# Shaping a minibinder to the strands of a YwqK family antitoxin

An arginine stands out among the aromatic residues of the binding site on this target, a Stenotrophomonas antitoxin of the YwqK family. It projects from a strand and offers hydrogen bonds to the backbone of a 69-residue minibinder. All structures and effects described here come from computation, not from experiment.

Target sequence: MKNSSLKVVENHFPSGKLESRGTQVDGQWIGIFQRWHESGALFGESEYIDGQLNGMIREWSEDGLLLLSAAVKDGEFHGPYKSWWDSGLLKEEGTFQAGKRIGRYTWYKVDGSVWRSSDIVRD

Starting binder: MKEKIKEIEKLSKVMKRLYMRGLISYKQYKEFNDWAKAFKEKGEDTNYEEYFEKYQSLADEKPIVREDR

A model of the two together, with the target as the first chain:
């Protein structure tokens, strides 16, 4: 049985600014992984279990606008999903199951009006 | 030429999401962006197909690439 080692791993841009931070067990990501623009603004935040994306993913513009908030299970979208235009207006919202859109799913135009809304039924 | 640039832009969106999520390194992401920029600025690169396939293959190895386009 191997001894597990828990290690905070930070990487830096050539400038020395923080580029990414996460926790690893035996070289695999666990928990929250974060990545920054070189400007210092948070860029991405992703949850890991045993080296795989599992939990929530959030992504931001350099100006701090949330662009994506999505649930992930075993490396695939699974659960609530929202994305936004760079304006801050909603772009897509709905639910995924095992990597596929299901149920009520809405796509919006850049002006905020609905482009398409569908009730997607899984076999 | 325009077709190749469109394909690079599609791949660029995937590569950015892989990078943001920790699935590729800063070095890999920078190398891709440097190549893509050079191709767009210079026009032709004798190695377009080789480099495009290299980065497309890297992107295709990751489990969450298709749903993020």
């Amino acid at each position: 049985m191997k001894n597990s080692s828990l290690k905070v791993v930070e990487n830096h841009f050539p400038s020395g600014k923080l580029e990414s931070r996460g926790t690893q067990v035996d070289g695999q990501w666990i928990g929250i992984f974060q990545r920054w623009h070189e400007s210092g603004a948070l860029f991405g935040e992703s949850e890991y279990i045993d080296g795989q994306l599992n939990g929530m993913i959030r992504e931001w513009s350099e100006d701090g606008l949330l662009l994506l908030s999505a649930a992930v299970k075993d490396g695939e979208f699974h659960g609530p999903y929202k994305s936004w235009w760079d304006s801050g207006l909603l772009k897509e919202e709905g639910t995924f199951q095992a990597g596929k859109r299901i149920g009520r799913y809405t796509w919006y135009k850049v002006d905020g009006s609905v482009w398409r809304s569908s009730d997607i039924v899984r076999d | 030429m325009k077709e190749k640039i469109k394909e690079i832009e599609k791949l660029s969106k995937v590569m950015k999401r892989l990078y943001m999520r920790g699935l590729i390194s800063y070095k890999q992401y920078k190398e891709f962006n440097d190549w893509a920029k050079a191709f767009k600025e210079k026009g032709e690169d004798t190695n377009y197909e080789e480099y495009f396939e290299k980065y497309q293959s890297l992107a295709d190895e990751k489990p969450i690439v298709r749903e993020d386009r």

That arginine, the target's Arg35, initially bonds to the backbone of binder residues Tyr19 and Ile24. The end of the binder's first helix lies against the target's Phe43, Ile57 and Glu59, while its tail reaches Val72, Phe77 and Arg101. Each step makes substitutions in the best binder so far, called the reference, and is compared with it.

## The first helix and its neighbours

With Y19D/Y26F in place, predicted binding falls sharply, and the model no longer places the binder reliably. Binder Tyr19 hydrogen-bonds to the target's Glu19 and rests against Arg35 and Phe43, while Tyr26, in the second helix, meets the target's Phe13, Pro14 and Glu19. Phenylalanine keeps a ring, but aspartate gives one up and brings a negative charge toward Glu19, making it the likelier cause.

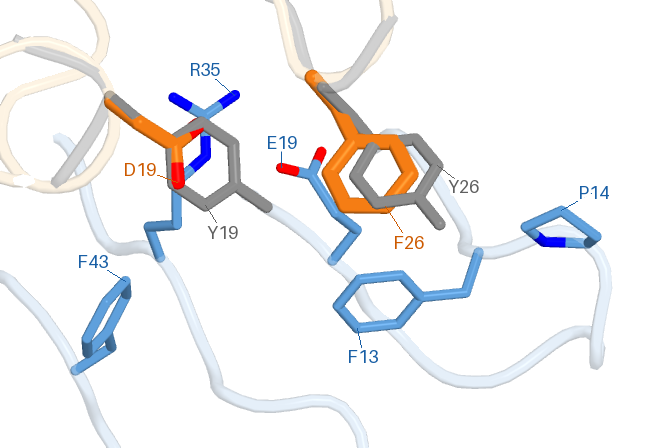
Y26F/Y19D overlaid on the reference pose near target Phe13, Glu19, Arg35 and Phe43, with old side chains gray, new ones orange and target residues blue. Throughout, dashed lines are the polar contacts of just the one model drawn; the text goes by what most predictions agree on, which may be fewer bonds.

The I5L/M20Y variant shows greatly reduced binding in the prediction, with no dependable pose. Binder Ile5 makes no lasting target contact, whereas Met20 lies against the target's Phe43 and Glu59. A rigid tyrosine may not fit where flexible methionine does, although an effect of Leu5 on the helix cannot be excluded.

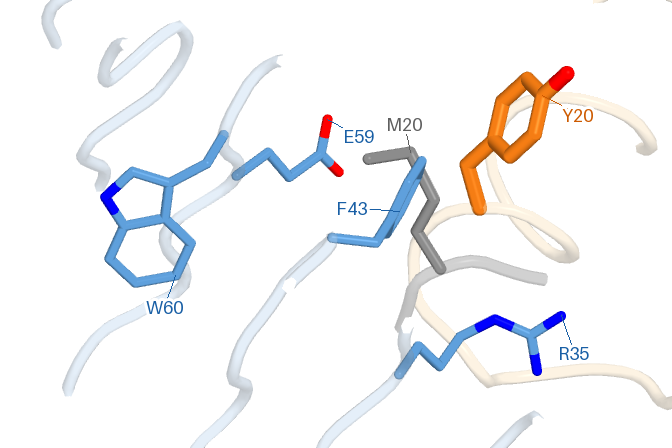
M20Y beside target Arg35, Phe43, Glu59 and Trp60.

K16L/G22M/I64H is predicted to be strongly unfavorable for binding and leaves the complex undefined. Binder Lys16 leans on the target's Phe43, and Ile64 occupies a nonpolar patch including Leu53, Val72 and Phe77, which may suit histidine poorly. Gly22, just past the helix, grazes the target's Trp29, Phe33, Arg35 and Tyr48, so a methionine there could be crowded.

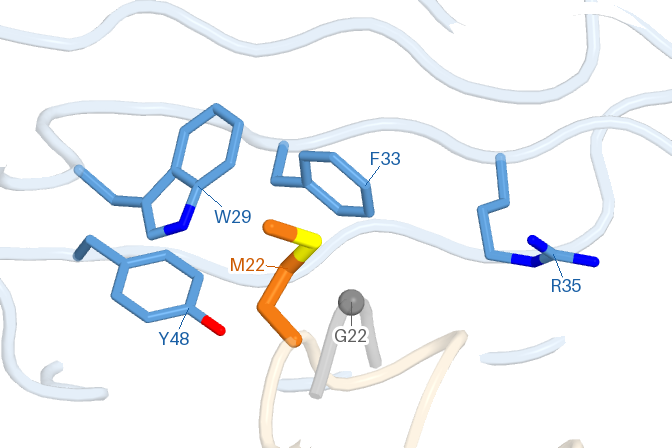
G22M among target Trp29, Phe33, Arg35 and Tyr48.

Introducing R17M/M20R/G22Q greatly decreases the binder's predicted affinity, and no trustworthy arrangement emerges. Binder Arg17 only brushes the target's Glu59, so the other two substitutions are more suspect. Arg20 brings a long, positive side chain near the target's Arg35, and Gln22 again adds bulk where glycine may be needed for the turn.

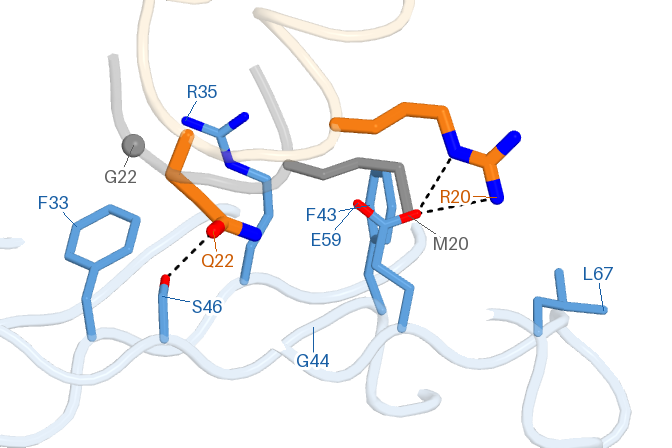
G22Q/M20R near target Phe33, Arg35, Phe43 and Glu59.

With K16R/Y19S in place, computed binding drops steeply and the pose becomes uncertain. Arginine preserves the charge of binder Lys16, but serine is too short to reproduce the contacts of Tyr19 with the target's Glu19, Arg35 and Phe43. Since serine is neutral, the missing ring and reach would explain both this result and the aspartate one better than charge alone.

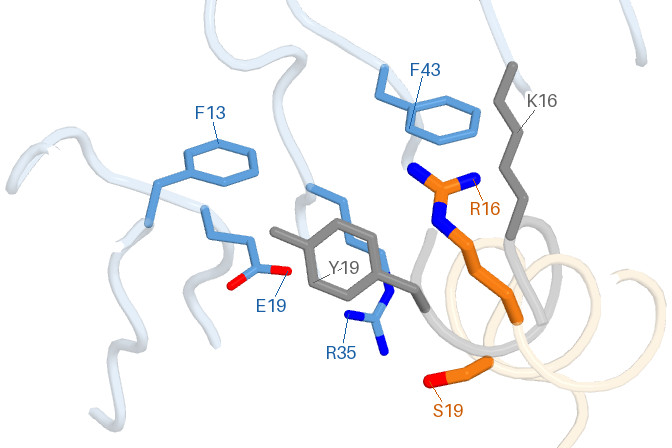
Y19S/K16R with target Phe13, Glu19, Arg35 and Phe43.

The Y19D/R21G/I24W variant shows far weaker modelled binding and cannot be placed with confidence. Besides losing Tyr19, the binder gives up the Arg21 side chain, which lies on the target's Ile57 and forms a salt bridge with Glu59. Tryptophan may also disturb the backbone bond from position 24 to the target's Arg35. These effects cannot be separated.

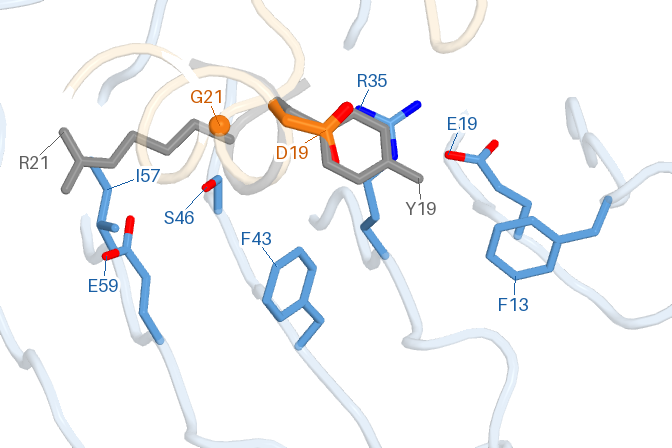
R21G/Y19D overlaid on the reference pose near target Glu19, Arg35, Phe43, Ile57 and Glu59.

## Position 21 and the adjoining loop

K16S/R21K is computed to be highly unfavorable for binding, with no settled pose. Serine probably cannot reach the target's Phe43 as Lys16 does. Lysine keeps the charge of binder Arg21 but lacks its broad, flat end, and may cover the target's Ile57 less well. Keeping a positive charge at position 21 is not enough in this pair.

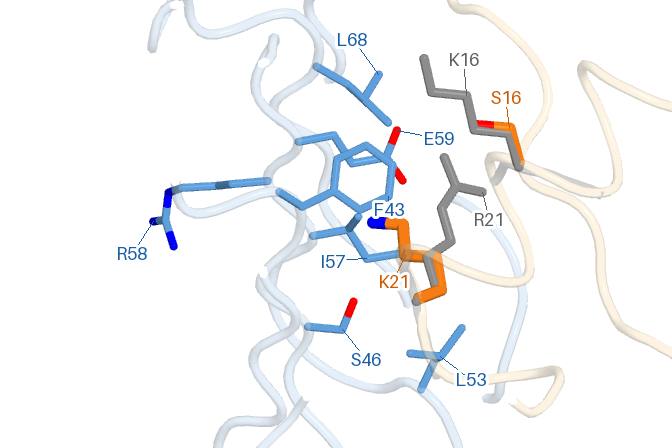
R21K/K16S overlaid on the reference pose near target Phe43, Ile57 and Glu59.

Introducing R21F/S25P increases predicted affinity, and this variant becomes the reference. Binder Phe21 gives up the salt bridge but contacts the target's Ser46, Leu53, Ile57 and Arg58, keeping the backbone bond to Tyr48 and adding one to Ser46. Binder Lys16 now pairs with Glu59, and in the tail Glu67 trades its salt bridge with the target's Arg101 for a hydrogen bond to Tyr81. The ring's fit to a largely nonpolar surface is a plausible explanation, though Pro25, which only skims Arg35, may help by stiffening the loop.

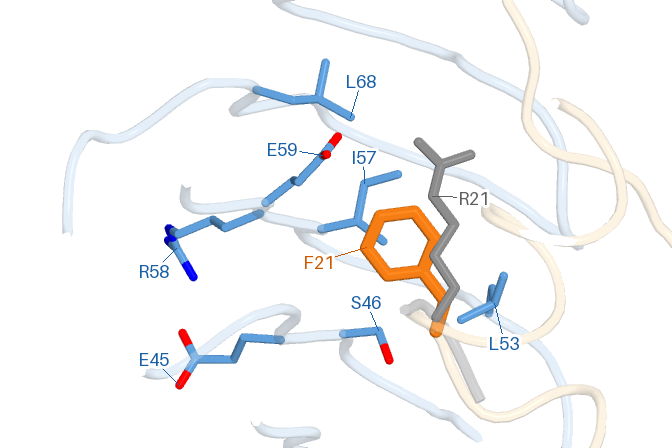
R21F among target Ser46, Leu53, Ile57, Arg58 and Glu59.

With R17D/L23W in place, expected binding falls greatly and the binder has no reliable position. Both original residues make only light contact, Arg17 with the target's Glu59, Leu68 and Phe77, and Leu23 with Tyr48 and Leu53. Aspartate may be repelled by Glu59, and tryptophan may need more room than the loop has.

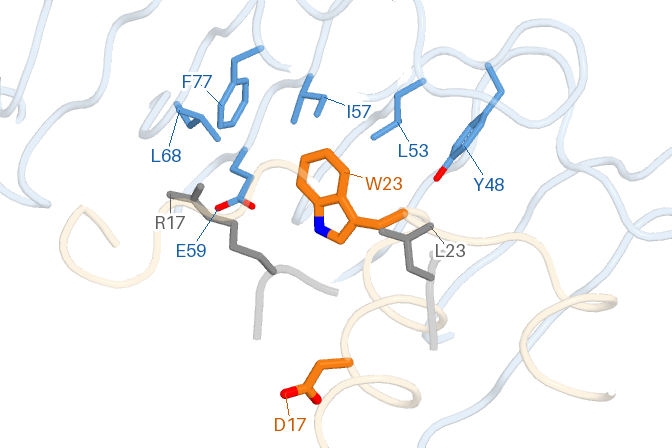
L23W/R17D near target Tyr48, Leu53, Glu59 and Phe77.

The I24D/E67L variant shows a large loss of predicted binding and yields no convincing complex. Binder Ile24 bonds to the target's Arg35 through its backbone, so its side chain may serve to hold the loop in shape, a role aspartate would fill poorly. In the tail, leucine cannot make the hydrogen bond that Glu67 forms with the target's Tyr81.

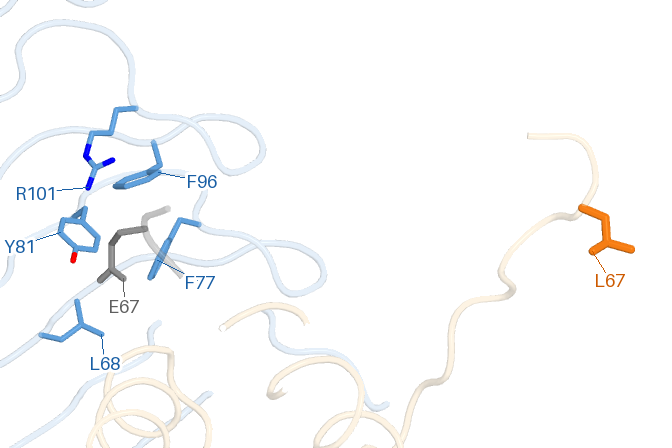
E67L overlaid on the reference pose near target Phe77, Tyr81, Phe96 and Arg101.

F21K/I24Y is modelled as very unfavorable for binding, again without a dependable pose. Lysine replaces the ring that covers the target's Leu53 and Ile57 with a narrow, charged side chain, while tyrosine enlarges binder position 24. Either could be responsible, and every replacement of Ile24, whether large or acidic, has accompanied a steep predicted loss.

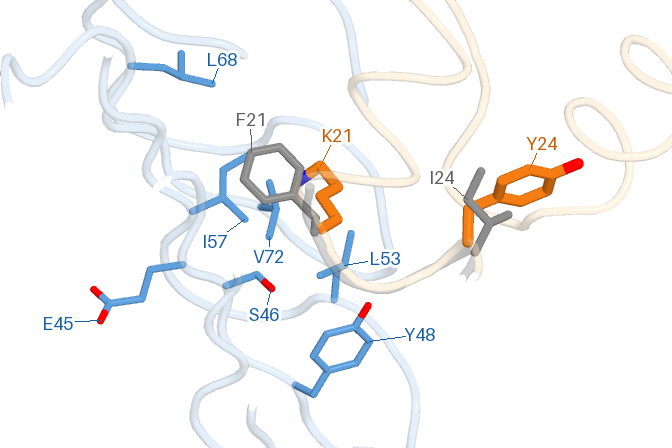
F21K/I24Y overlaid on the reference pose near target Ser46, Tyr48, Leu53 and Ile57.

## The surface around the target's Phe43

Introducing V14A/M20A raises computed affinity, and both substitutions pass into the reference. Binder position 14 has no steady target contact before or after. Ala20 still touches the target's Phe43 but no longer Glu59, which Phe21 now reaches as it leaves Leu53. The tail also shifts, with Pro63 meeting the target's Glu76 and Val65 and Glu67 leaving Phe77. A small, helix-favoring residue may let the helix settle more comfortably, although Ala14 could contribute.

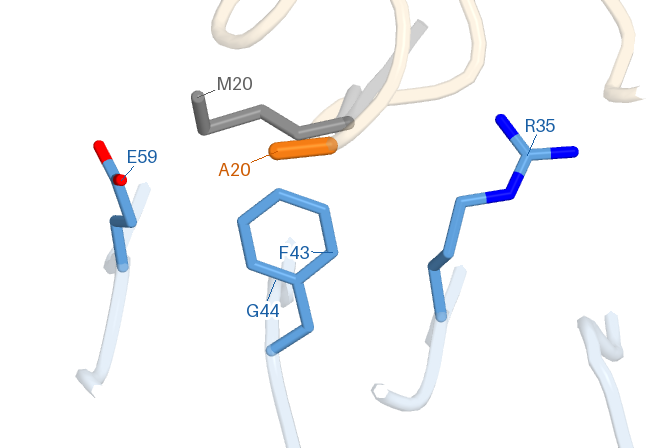
M20A beside target Arg35, Phe43, Gly44 and Glu59.

With K16R/A20Q in place, predicted binding falls, and the reference is retained. Binder Arg16 keeps the contact with the target's Phe43 and forms a salt bridge with Glu59. Gln20 touches both residues, as methionine did, while Phe21 loses its contact with Glu59. The new contacts thus bring no net benefit, perhaps because a longer side chain at position 20 competes with Phe21 for space.

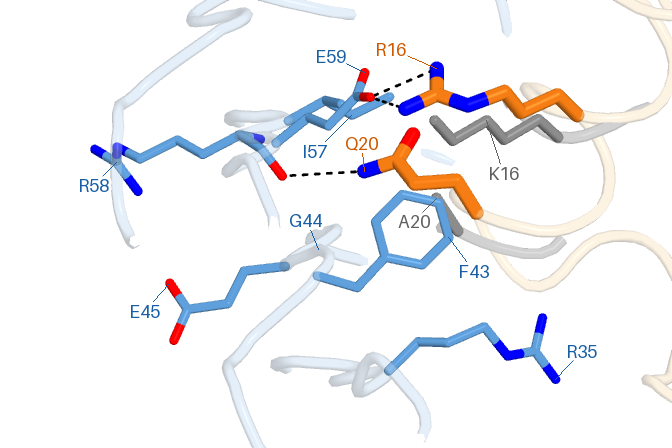
A20Q/K16R near target Arg35, Phe43, Ile57 and Glu59.

## The outer loops and the rim of the interface

The E44T/D45V variant shows essentially unchanged binding in the model and is not carried forward. Both positions lie in a binder loop with no steady target contact before or after, which probably explains why removing two negative charges matters so little.

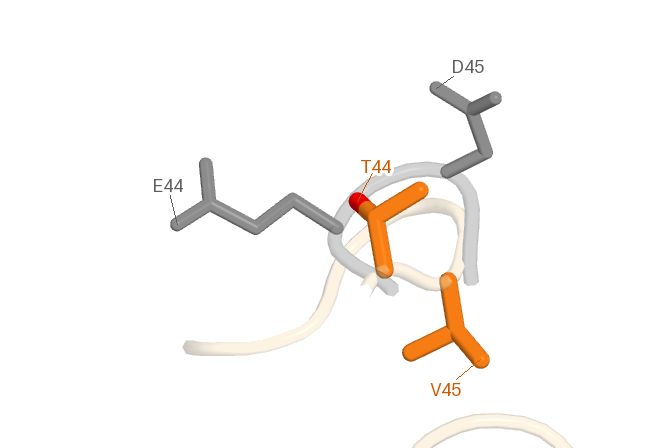
E44T/D45V, with no target residue close enough to be drawn.

Y51K/K62Y/V65T is predicted to be favorable for binding and becomes the reference. Binder position 51 lies in the third helix and positions 62 and 65 in the tail, and none holds a steady target contact in either form. Elsewhere, binder Leu23 loses touch with the target's Leu53, and Ile64 with Glu76. The contacts do not explain the gain.

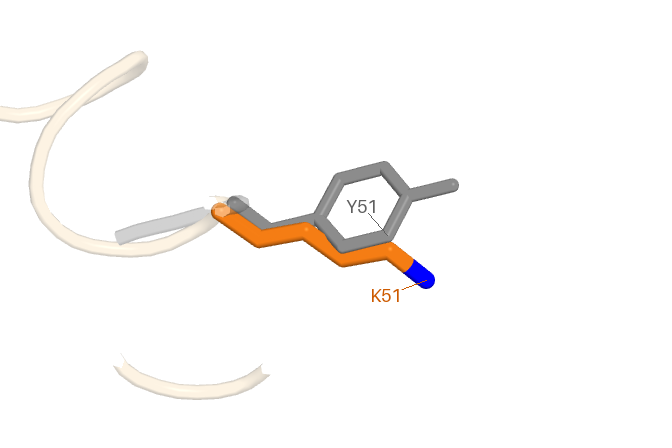
Y51K, with no target residue near enough to be shown.

Introducing L23D/Y26K greatly decreases expected affinity and leaves the pose unresolved. Binder Leu23 rests on the target's Tyr48, and Tyr26 on Phe13, Pro14 and Glu19. Although lysine might pair with Glu19, both substitutions put charges against nonpolar surfaces, which probably costs more than such a pairing returns.

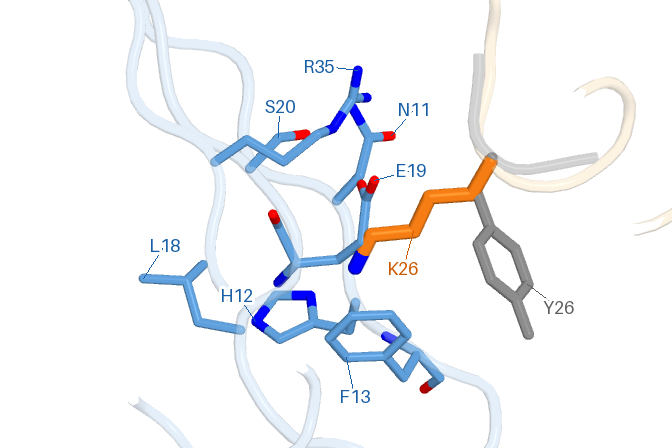
Y26K overlaid on the reference pose near target Phe13, Glu19 and Arg35.

With R17H/D68S in place, predicted binding stays about level, so the reference stands. Binder His17 hydrogen-bonds to the target's Glu59, whereas Arg17 merely grazed Leu68, Phe77 and Tyr81. Ser68 loses the faint contact of Asp68 with the target's Arg101, and binder Ile64 leaves Leu53. These small gains and losses may offset one another.

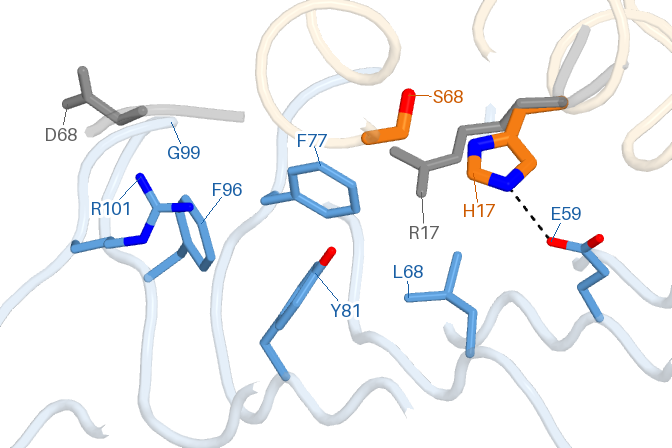
R17H/D68S near target Glu59, Phe77, Tyr81 and Arg101.

## What the target asks of a binder

The best design combines R21F/S25P, V14A/M20A and Y51K/K62Y/V65T. It is predicted to bind far better than the starting binder, and its interface is modelled with confidence.

Final binder: MKEKIKEIEKLSKAMKRLYAFGLIPYKQYKEFNDWAKAFKEKGEDTNYEEKFEKYQSLADEYPITREDR

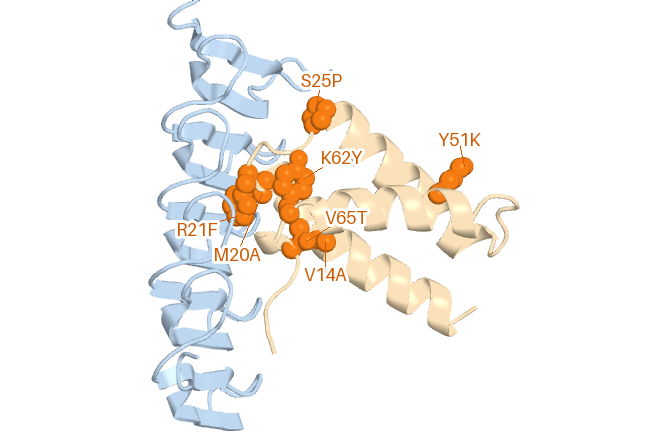
The whole final complex, with the target pale blue, the binder pale orange and side chains that differ from the start as orange spheres.

Because no substitution was tested alone, the preferences at individual positions remain inferences. The predictions favor an interface carried by the end of the first helix and the residues just after it, with three aromatic side chains. Binder Tyr19 spans the target's Glu19, Arg35 and Phe43, Phe21 covers the surface around Ile57, and Tyr26 meets Phe13 and Pro14. Beside them, the models favor a small residue at position 20 and a lysine at 16 that can lie on the target's Phe43 and reach Glu59.

In the loop, the predictions favor keeping binder Gly22, whose backbone bonds to the target's Trp29 in the final complex, and medium-sized nonpolar residues at 23 and 24. This arrangement accompanies backbone bonds to the target's Arg35, Ser46 and Tyr48. The tail adds a nonpolar Ile64 against the target's Leu53, Val72 and Phe77, and a hydrogen bond from Glu67 to Tyr81, though its contacts shift between designs.

The predictions argue against short polar residues at binder position 19, long or bulky ones at 20 and 22, lysine or glycine at 21, and very large or acidic residues at 23 and 24. Throughout, they favor a close fit to the target's strands over the mere addition of salt bridges or hydrogen bonds.